Scientist: The target is the type-2 restriction enzyme ScaI: MKSPYHELPIEMWVTRTRELIDAHPLDPNEIYEVVLTVWDDIFNSKIGSKPFKIGQDLFPRPQIMAYFLHELIPLEFSSRYPGVWRREETADEKDLVYIPDPNYSIEIKTSSSAKRIFGNRSYTQEAENSKKSKSGYYLAINFQRFSSSQKPRIIGVRFGWIDHFDWIGQATATGQQARLDLASERYKLLNLPLQ

The starting binder is a nanobody: QVQLQESGGGLEQPGGSLRLSCATSGVIYNYYGMGWYRQAPGKQRELVATFYKDGGTNYADFVEGRFTISRDNAKNTVYLQMNGLRPEDTAVYYCHAIVRPSSRGPKGHYWGQGTQVTVSS

The two are predicted to dock like this:
């Protein structure tokens, strides 16, 4: 399938990304609000009968905080919009599924990096042997980890469209990680709330 | 202010037909999604039929070619023609729209009140 940026010069990418966001069935302000609501819900959760609370008794590693974001964001949307949005049910689906038209489904990427998101090295490949396309709508979330902040916050929420070829594999012998091309990450993912 | 109103439900025999209508009122700047959903007692709400963004149609697998979604833009009305009705089609049918009511406001989800379809011998 052709990229929505096909034959566009880089200076037009921000405009195209805004068009793609405008066409999406979710409102970008709601996306931003849901991310913040979910983050707050993690810290308000009561664990066990005592109870214990994250940020008071437990200080989870970034991977655990990322897991909560990945699971809770789709659940929040499915709760708000039963039958319209749901979380993934199979490995070949995006994290947040738009039931009427899967082309609007959203892949969620979270990172405790200040500015970047990462994916698996397989994201650099077209989905020829994969059941899940790596091109489409992405929600990128950057958050602080407990080791670097007494009060970890969401520091960036970005939304837009990433093509599979925007992912760049790392050349290390054990590298399972990919990163986005800098121009692609900057211009194909826009900060929420939109300006 | 945006309102959806379903009509056309009722009691029907297996193999029969019903035509549901969904009239939309209020100011609408843009549509992002429009379709029909249903909910049977004790079940979750599920998609029946919808329009793709490009105007094409999408149907749930259980429809099996029996239902047709259509639209009359002059009347701001969406229809669901249901043929070959079966007892398992018994449910409340809801019209759903994702719209932006104004050029500067947020997108919102809007549901109708539902119309009961009952299929029994």

Where do they meet?

Colleague: The site centres on target stretches I21–E33, Y81–W85 and Y98–Y104. Binder K107, in CDR3, hydrogen-bonds to the backbone of the first, framework residues Y37 and W111 rest on the second, and CDR2 meets the third. Numbering runs sequentially along each chain, not by an antibody scheme. All structures and binding changes here are computed by a structure prediction model, not measured.

Scientist: What do the binder replacements N30→R and G56→S do?

Colleague: Neither original residue, in CDR1 and CDR2 respectively, touches the target consistently. Predicted binding is stronger, and this variant becomes the working design. R30 forms a salt bridge with target D22 while S56 makes no lasting contact, so the charge pair is a plausible cause, though it is not isolated.

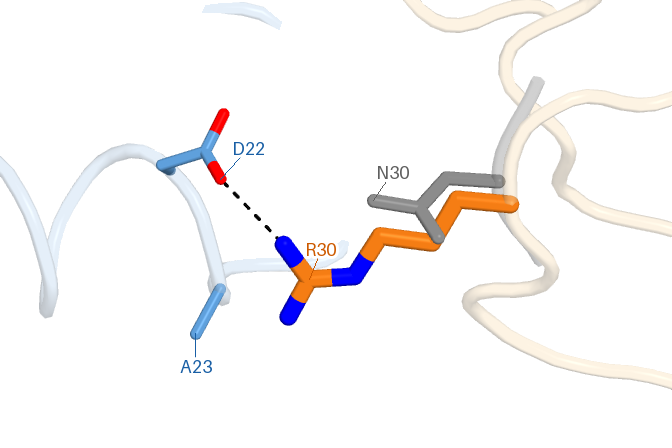
N30→R beside target D22 and A23, with the old side chain gray, the new one orange and target residues blue. Only one of the repeated predictions is pictured each time, with dashes for its possible hydrogen bonds; the text goes by what most predictions agree on, which may be fewer bonds.

Scientist: What about adding P101→T and H109→Y in CDR3?

Colleague: Binder P101 has no stable partner, and H109 leans on target Y81. The variant ranks far lower and is set aside. The model cannot place it reliably, leaving no contacts to interpret.

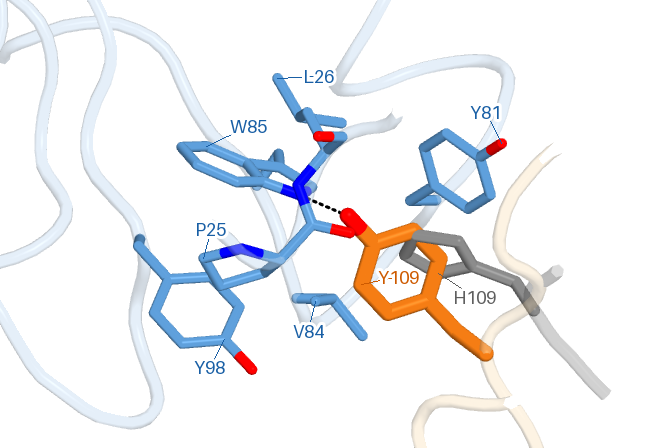
H109→Y among target P25, L26, Y81, V84, W85 and Y98.

Scientist: And H109→Y alone?

Colleague: That changes only the residue against target Y81. It is a large predicted loss too, again with an uncertain pose. In this background, the tyrosine is enough to do the damage.

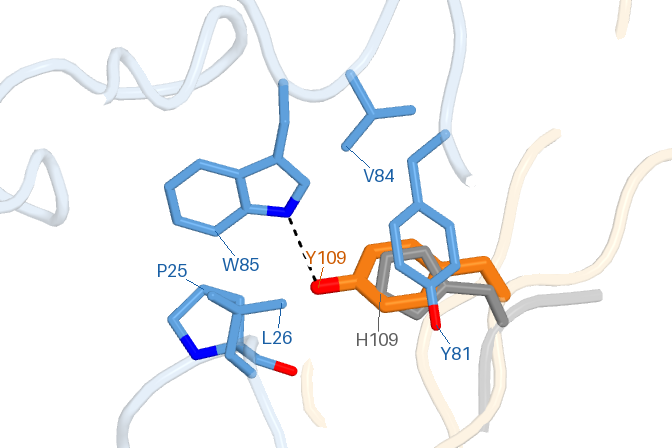
H109→Y with target P25, L26, Y81, V84 and W85.

Scientist: How do T50→F, Y52→R, I98→L and K107→I fare together?

Colleague: In CDR2, T50 touches target P100 and Y52 touches target D101. In CDR3, I98 sits against target P25 and Y98, while K107 bonds to the target backbone at I21, D22, H24 and L26. Predicted binding is much weaker, with no dependable placement. Isoleucine cannot make lysine's side-chain hydrogen bonds, which may contribute, but any of the four could be responsible.

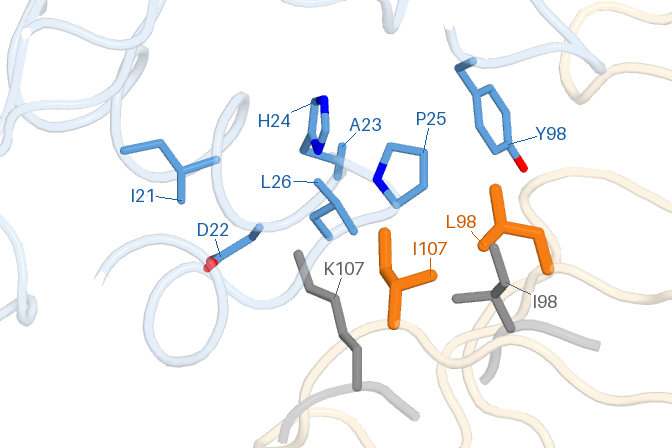
K107→I and I98→L beside target I21–L26 and Y98.

Scientist: What does P106→R do?

Colleague: This CDR3 proline only grazes target D27. The replacement is predicted to be harmless but no real help, so it is not kept. Arginine lies against D27 and forms a salt bridge with target E33. Perhaps the cost of shedding water and fixing a flexible side chain offsets that attraction.

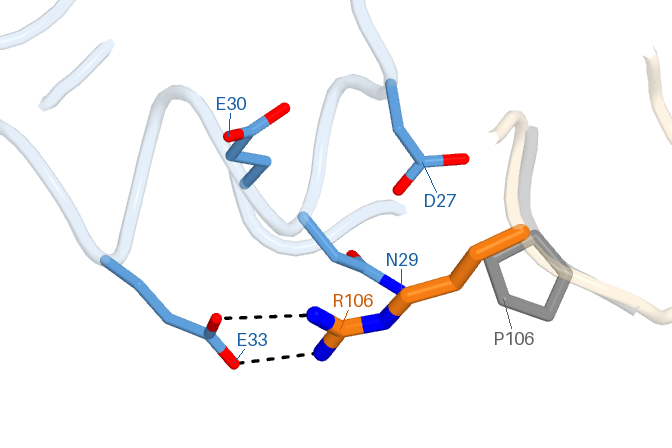
P106→R near target D27, N29, E30 and E33.

Scientist: And I98→Q?

Colleague: The isoleucine contacts the rings of target P25 and Y98. Replacing it is predicted to be very harmful, and no reliable pose emerges. A polar amide probably suits that nonpolar patch poorly.

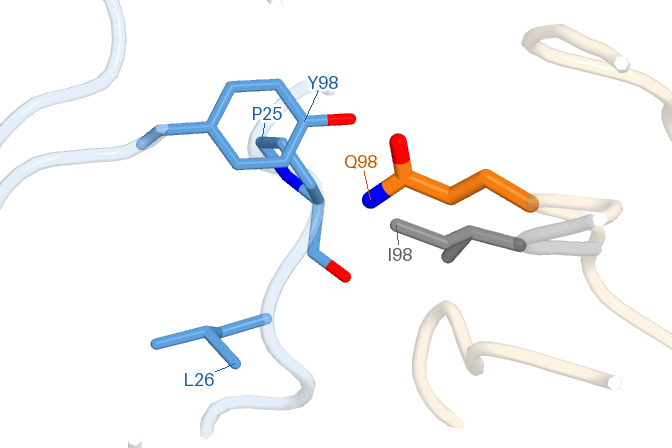
I98→Q, laid onto the earlier design's pose, with target P25, L26 and Y98.

Scientist: What happens with Y32→D and Y52→V?

Colleague: In the working design, CDR1's Y32 bonds to the backbone of target D22 and rests on A23, while binder Y52 meets target D101. The pair ranks far lower. V52 still reaches D101, but D32 merely brushes D22. Binder I98 also loses target Y98, and K107 its bond to target L26. Putting a short acid beside acidic D22 may unsettle the neighbouring contacts.

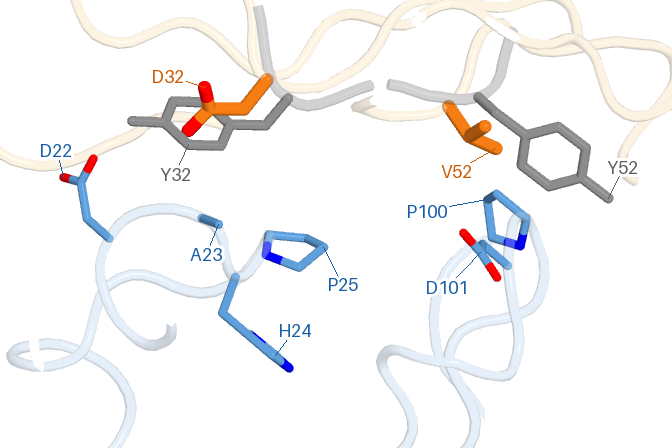
Y32→D and Y52→V with target D22–P25, P100 and D101.

Scientist: Suppose R100→N accompanies P106→R?

Colleague: Binder R100, in CDR3, has a salt bridge to target D22, and P106 skims target D27. The result is a large predicted loss, without a trustworthy pose. Since P106→R alone is neutral, suspicion falls on removing R100's charge pair.

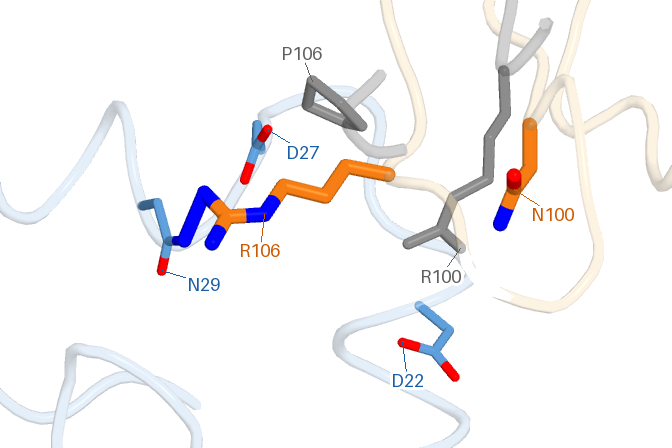
P106→R and R100→N near target D22, D27 and N29.

Scientist: What about Y52→L by itself?

Colleague: The tyrosine lies against target D101. This replacement is predicted to be helpful and joins the working design. Leucine keeps that contact, and binder Y32 gains one with target P25. A smaller side chain here may let the neighbouring loop settle closer.

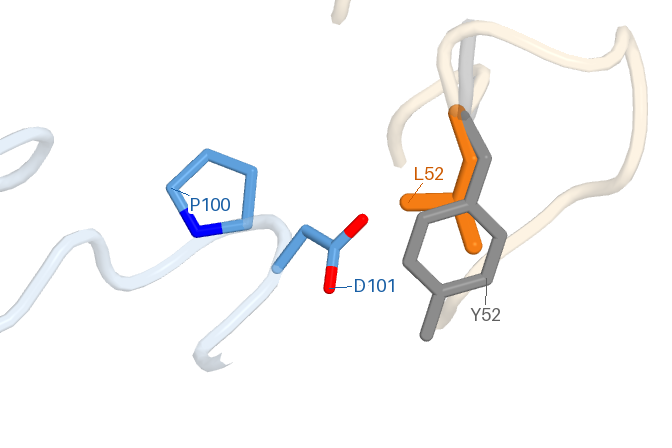
Y52→L beside target P100 and D101.

Scientist: And R30→V, T50→R, I98→R and P106→V?

Colleague: R30 pairs with target D22, T50 touches target P100, I98 covers target P25 and Y98, and P106 grazes target D27. Predicted binding is far weaker, and the placement is uncertain. Losing a salt bridge and putting charge on a nonpolar patch are both plausible causes.

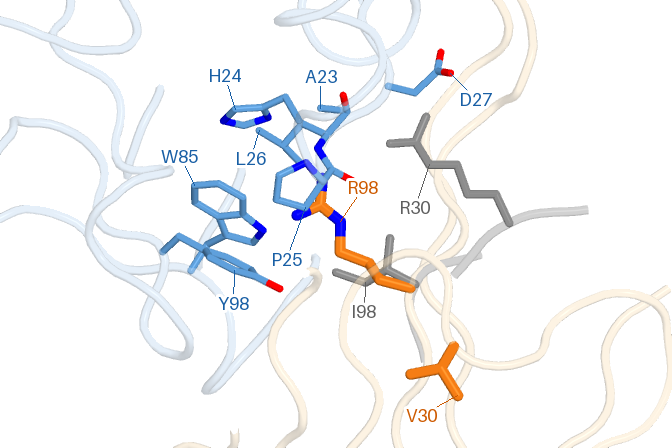
I98→R and R30→V, laid onto the earlier design's pose, with target A23–D27, W85 and Y98.

Scientist: What comes of Y31→I, K53→L, P106→R and H109→Y?

Colleague: Y31 in CDR1 has no regular partner, and K53 in CDR2 only brushes target A23 and Y104. P106 skims target D27, and H109 meets target Y81. The variant ranks higher, and all four enter the working design.

Y109 nestles against target L26, Y81, V84 and W85, hydrogen-bonding to W85 and the backbone of P25. L53 rests on target A23, R106 touches target D27 and pairs with E33, and I31 remains uninvolved. Binder Y32 gains target H24, while L52 takes over from T50 against target P100.

The tyrosine links two stretches of the site, yet alone it is a large predicted loss in the earlier background. Its value apparently depends on the accompanying replacements or on L52, and the contacts do not reveal which.

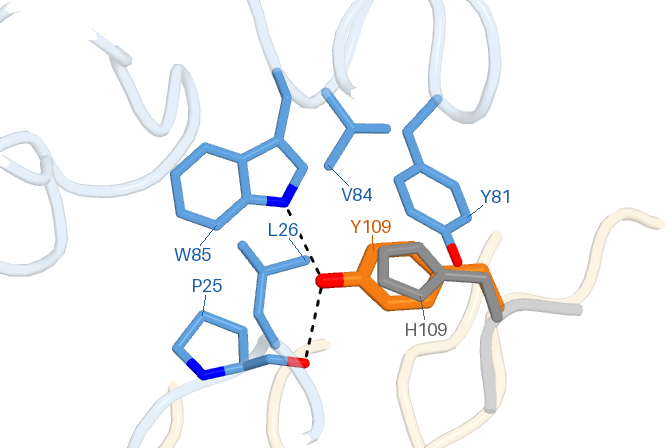
H109→Y among target P25, L26, Y81, V84 and W85.

Scientist: How about L52→P with I98→L?

Colleague: L52 now spans target P100 and D101, and I98 spans target P25 and Y98. Together the replacements are predicted to be very harmful. P52 holds no contact, and L98 keeps only P25. Binder Y32 slips off target H24, P25 and the D22 backbone, despite some new contacts by Y32, Y37 and T50. Proline may distort CDR2, and leucine's different branching may fit less well.

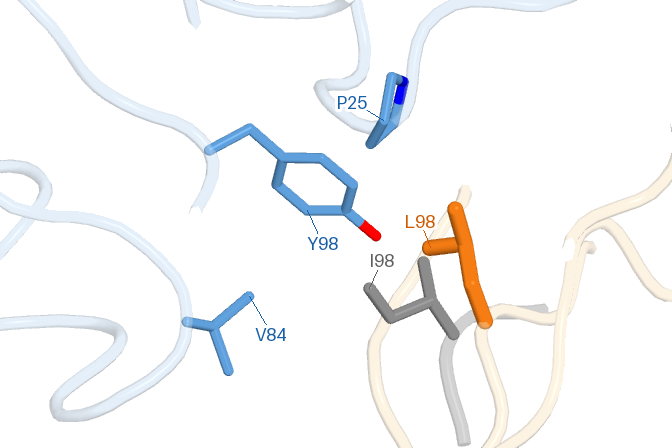
I98→L near target P25, V84 and Y98.

Scientist: And R30→W, L52→Y, I98→F and R106→N?

Colleague: The arginines pair with target D22 and E33, L52 meets target P100 and D101, and I98 meets target P25 and Y98. This ranks far lower, with no credible pose. Both salt bridges are forfeited and the rings may crowd the interface, but the effects cannot be separated.

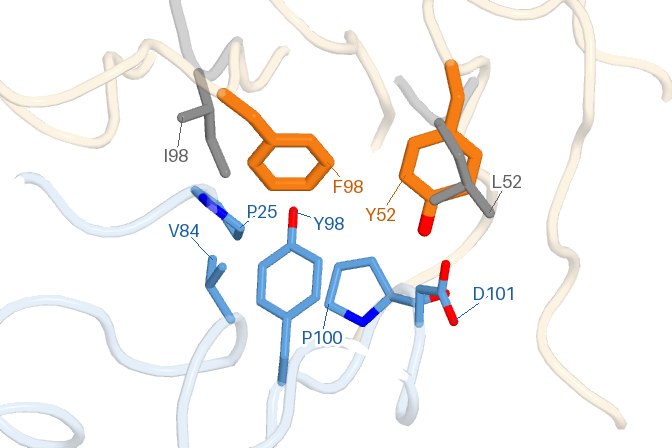
I98→F and L52→Y, laid onto the earlier design's pose, with target P25, V84, Y98, P100 and D101.

Scientist: What do K107→R and Y109→F do?

Colleague: K107 bonds to the target backbone at I21, D22, H24 and L26, and Y109 bonds to target P25 and W85. Predicted binding is weaker, so neither is kept. R107 preserves the backbone bonds and adds a salt bridge to target D27. F109 retains the ring contacts but loses the hydrogen bonds. The missing hydroxyl is the likelier cause, though arginine's bulk could matter too.

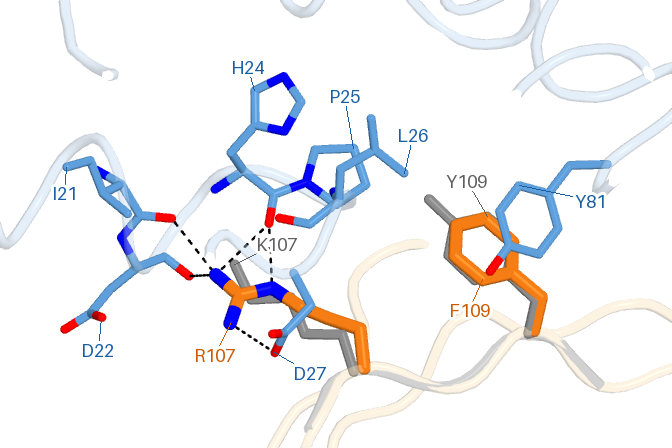
K107→R and Y109→F with target I21, D22, H24–D27 and Y81.

Scientist: What about Y32→D with L52→R?

Colleague: Y32 bonds to the target's D22 backbone and lies along A23, H24 and P25, while L52 covers target P100 and D101. This is a large predicted loss. R52 gains a salt bridge to D101, but D32 hardly reaches D22. Binder I98 loses target P25, and K107 its bonds to target I21 and L26. The pattern echoes the other Y32→D variant, suggesting that the ring supports its neighbours.

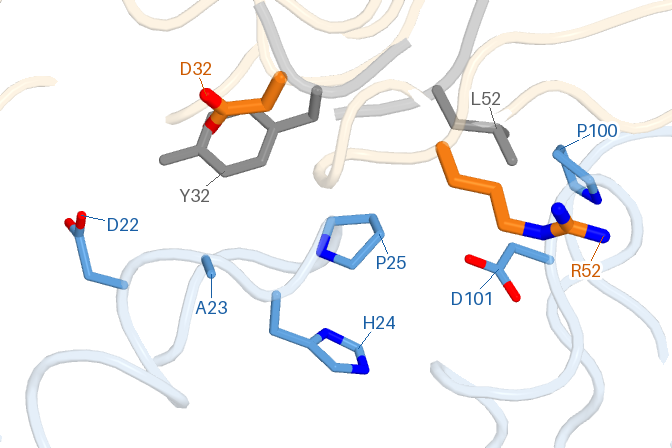
Y32→D and L52→R beside target D22–P25, P100 and D101.

Scientist: And R30→W, Y32→D, T50→F and Y109→M?

Colleague: R30 and Y32 both engage target D22, T50 only grazes target P100, and Y109 links the target stretches around P25 and W85. Predicted binding is much weaker, with no reliable placement. Removing several anchors at once probably explains it.

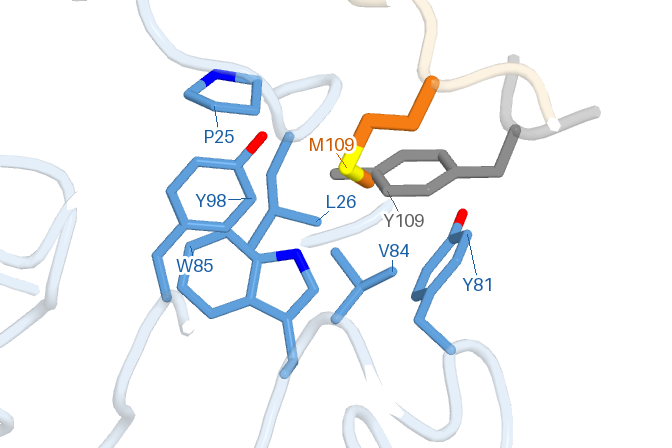
Y109→M among target P25, L26, Y81, V84, W85 and Y98.

Scientist: Which design ranks highest overall?

Colleague: The working design carrying N30→R, Y31→I, Y52→L, K53→L, G56→S, P106→R and H109→Y. Its predicted binding is far stronger than the starting design's, and its interface is modelled with confidence. Its sequence is: QVQLQESGGGLEQPGGSLRLSCATSGVIYRIYGMGWYRQAPGKQRELVATFLLDGSTNYADFVEGRFTISRDNAKNTVYLQMNGLRPEDTAVYYCHAIVRPSSRGRKGYYWGQGTQVTVSS

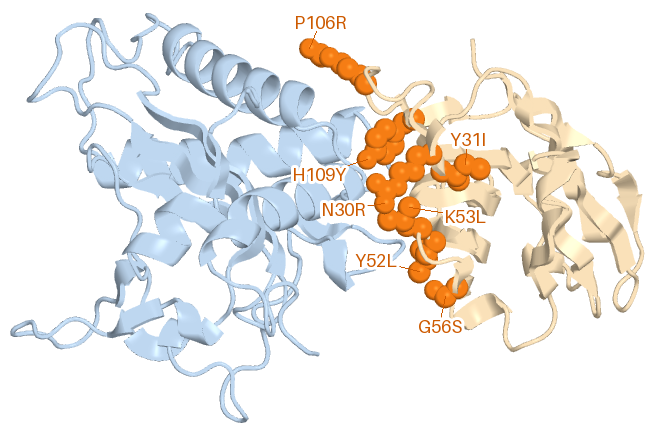
The whole final complex, with the target pale blue, the binder pale orange and side chains that differ from the start as orange spheres.

Scientist: So what does this target want from a binder?

Colleague: The predictions favor positive side chains along its acidic stretch: binder R30 and R100 at target D22, and K107 against the nearby backbone. Binder R106 reaches target E33, though alone it brings no predicted gain.

They also favor a close nonpolar fit, with binder Y32 along target A23–P25, I98 on target P25 and Y98, and L52 on target P100 and D101. Tyrosine at binder position 109 offers both a ring and a hydroxyl, but is favored only alongside the other retained replacements.

Variants that put an acid at binder position 32, replace I98 or strip away the arginines facing target D22 all rank far lower, so those are changes to avoid. An added salt bridge is no assurance of stronger predicted binding, especially when it comes with lost hydrogen bonds or a looser fit.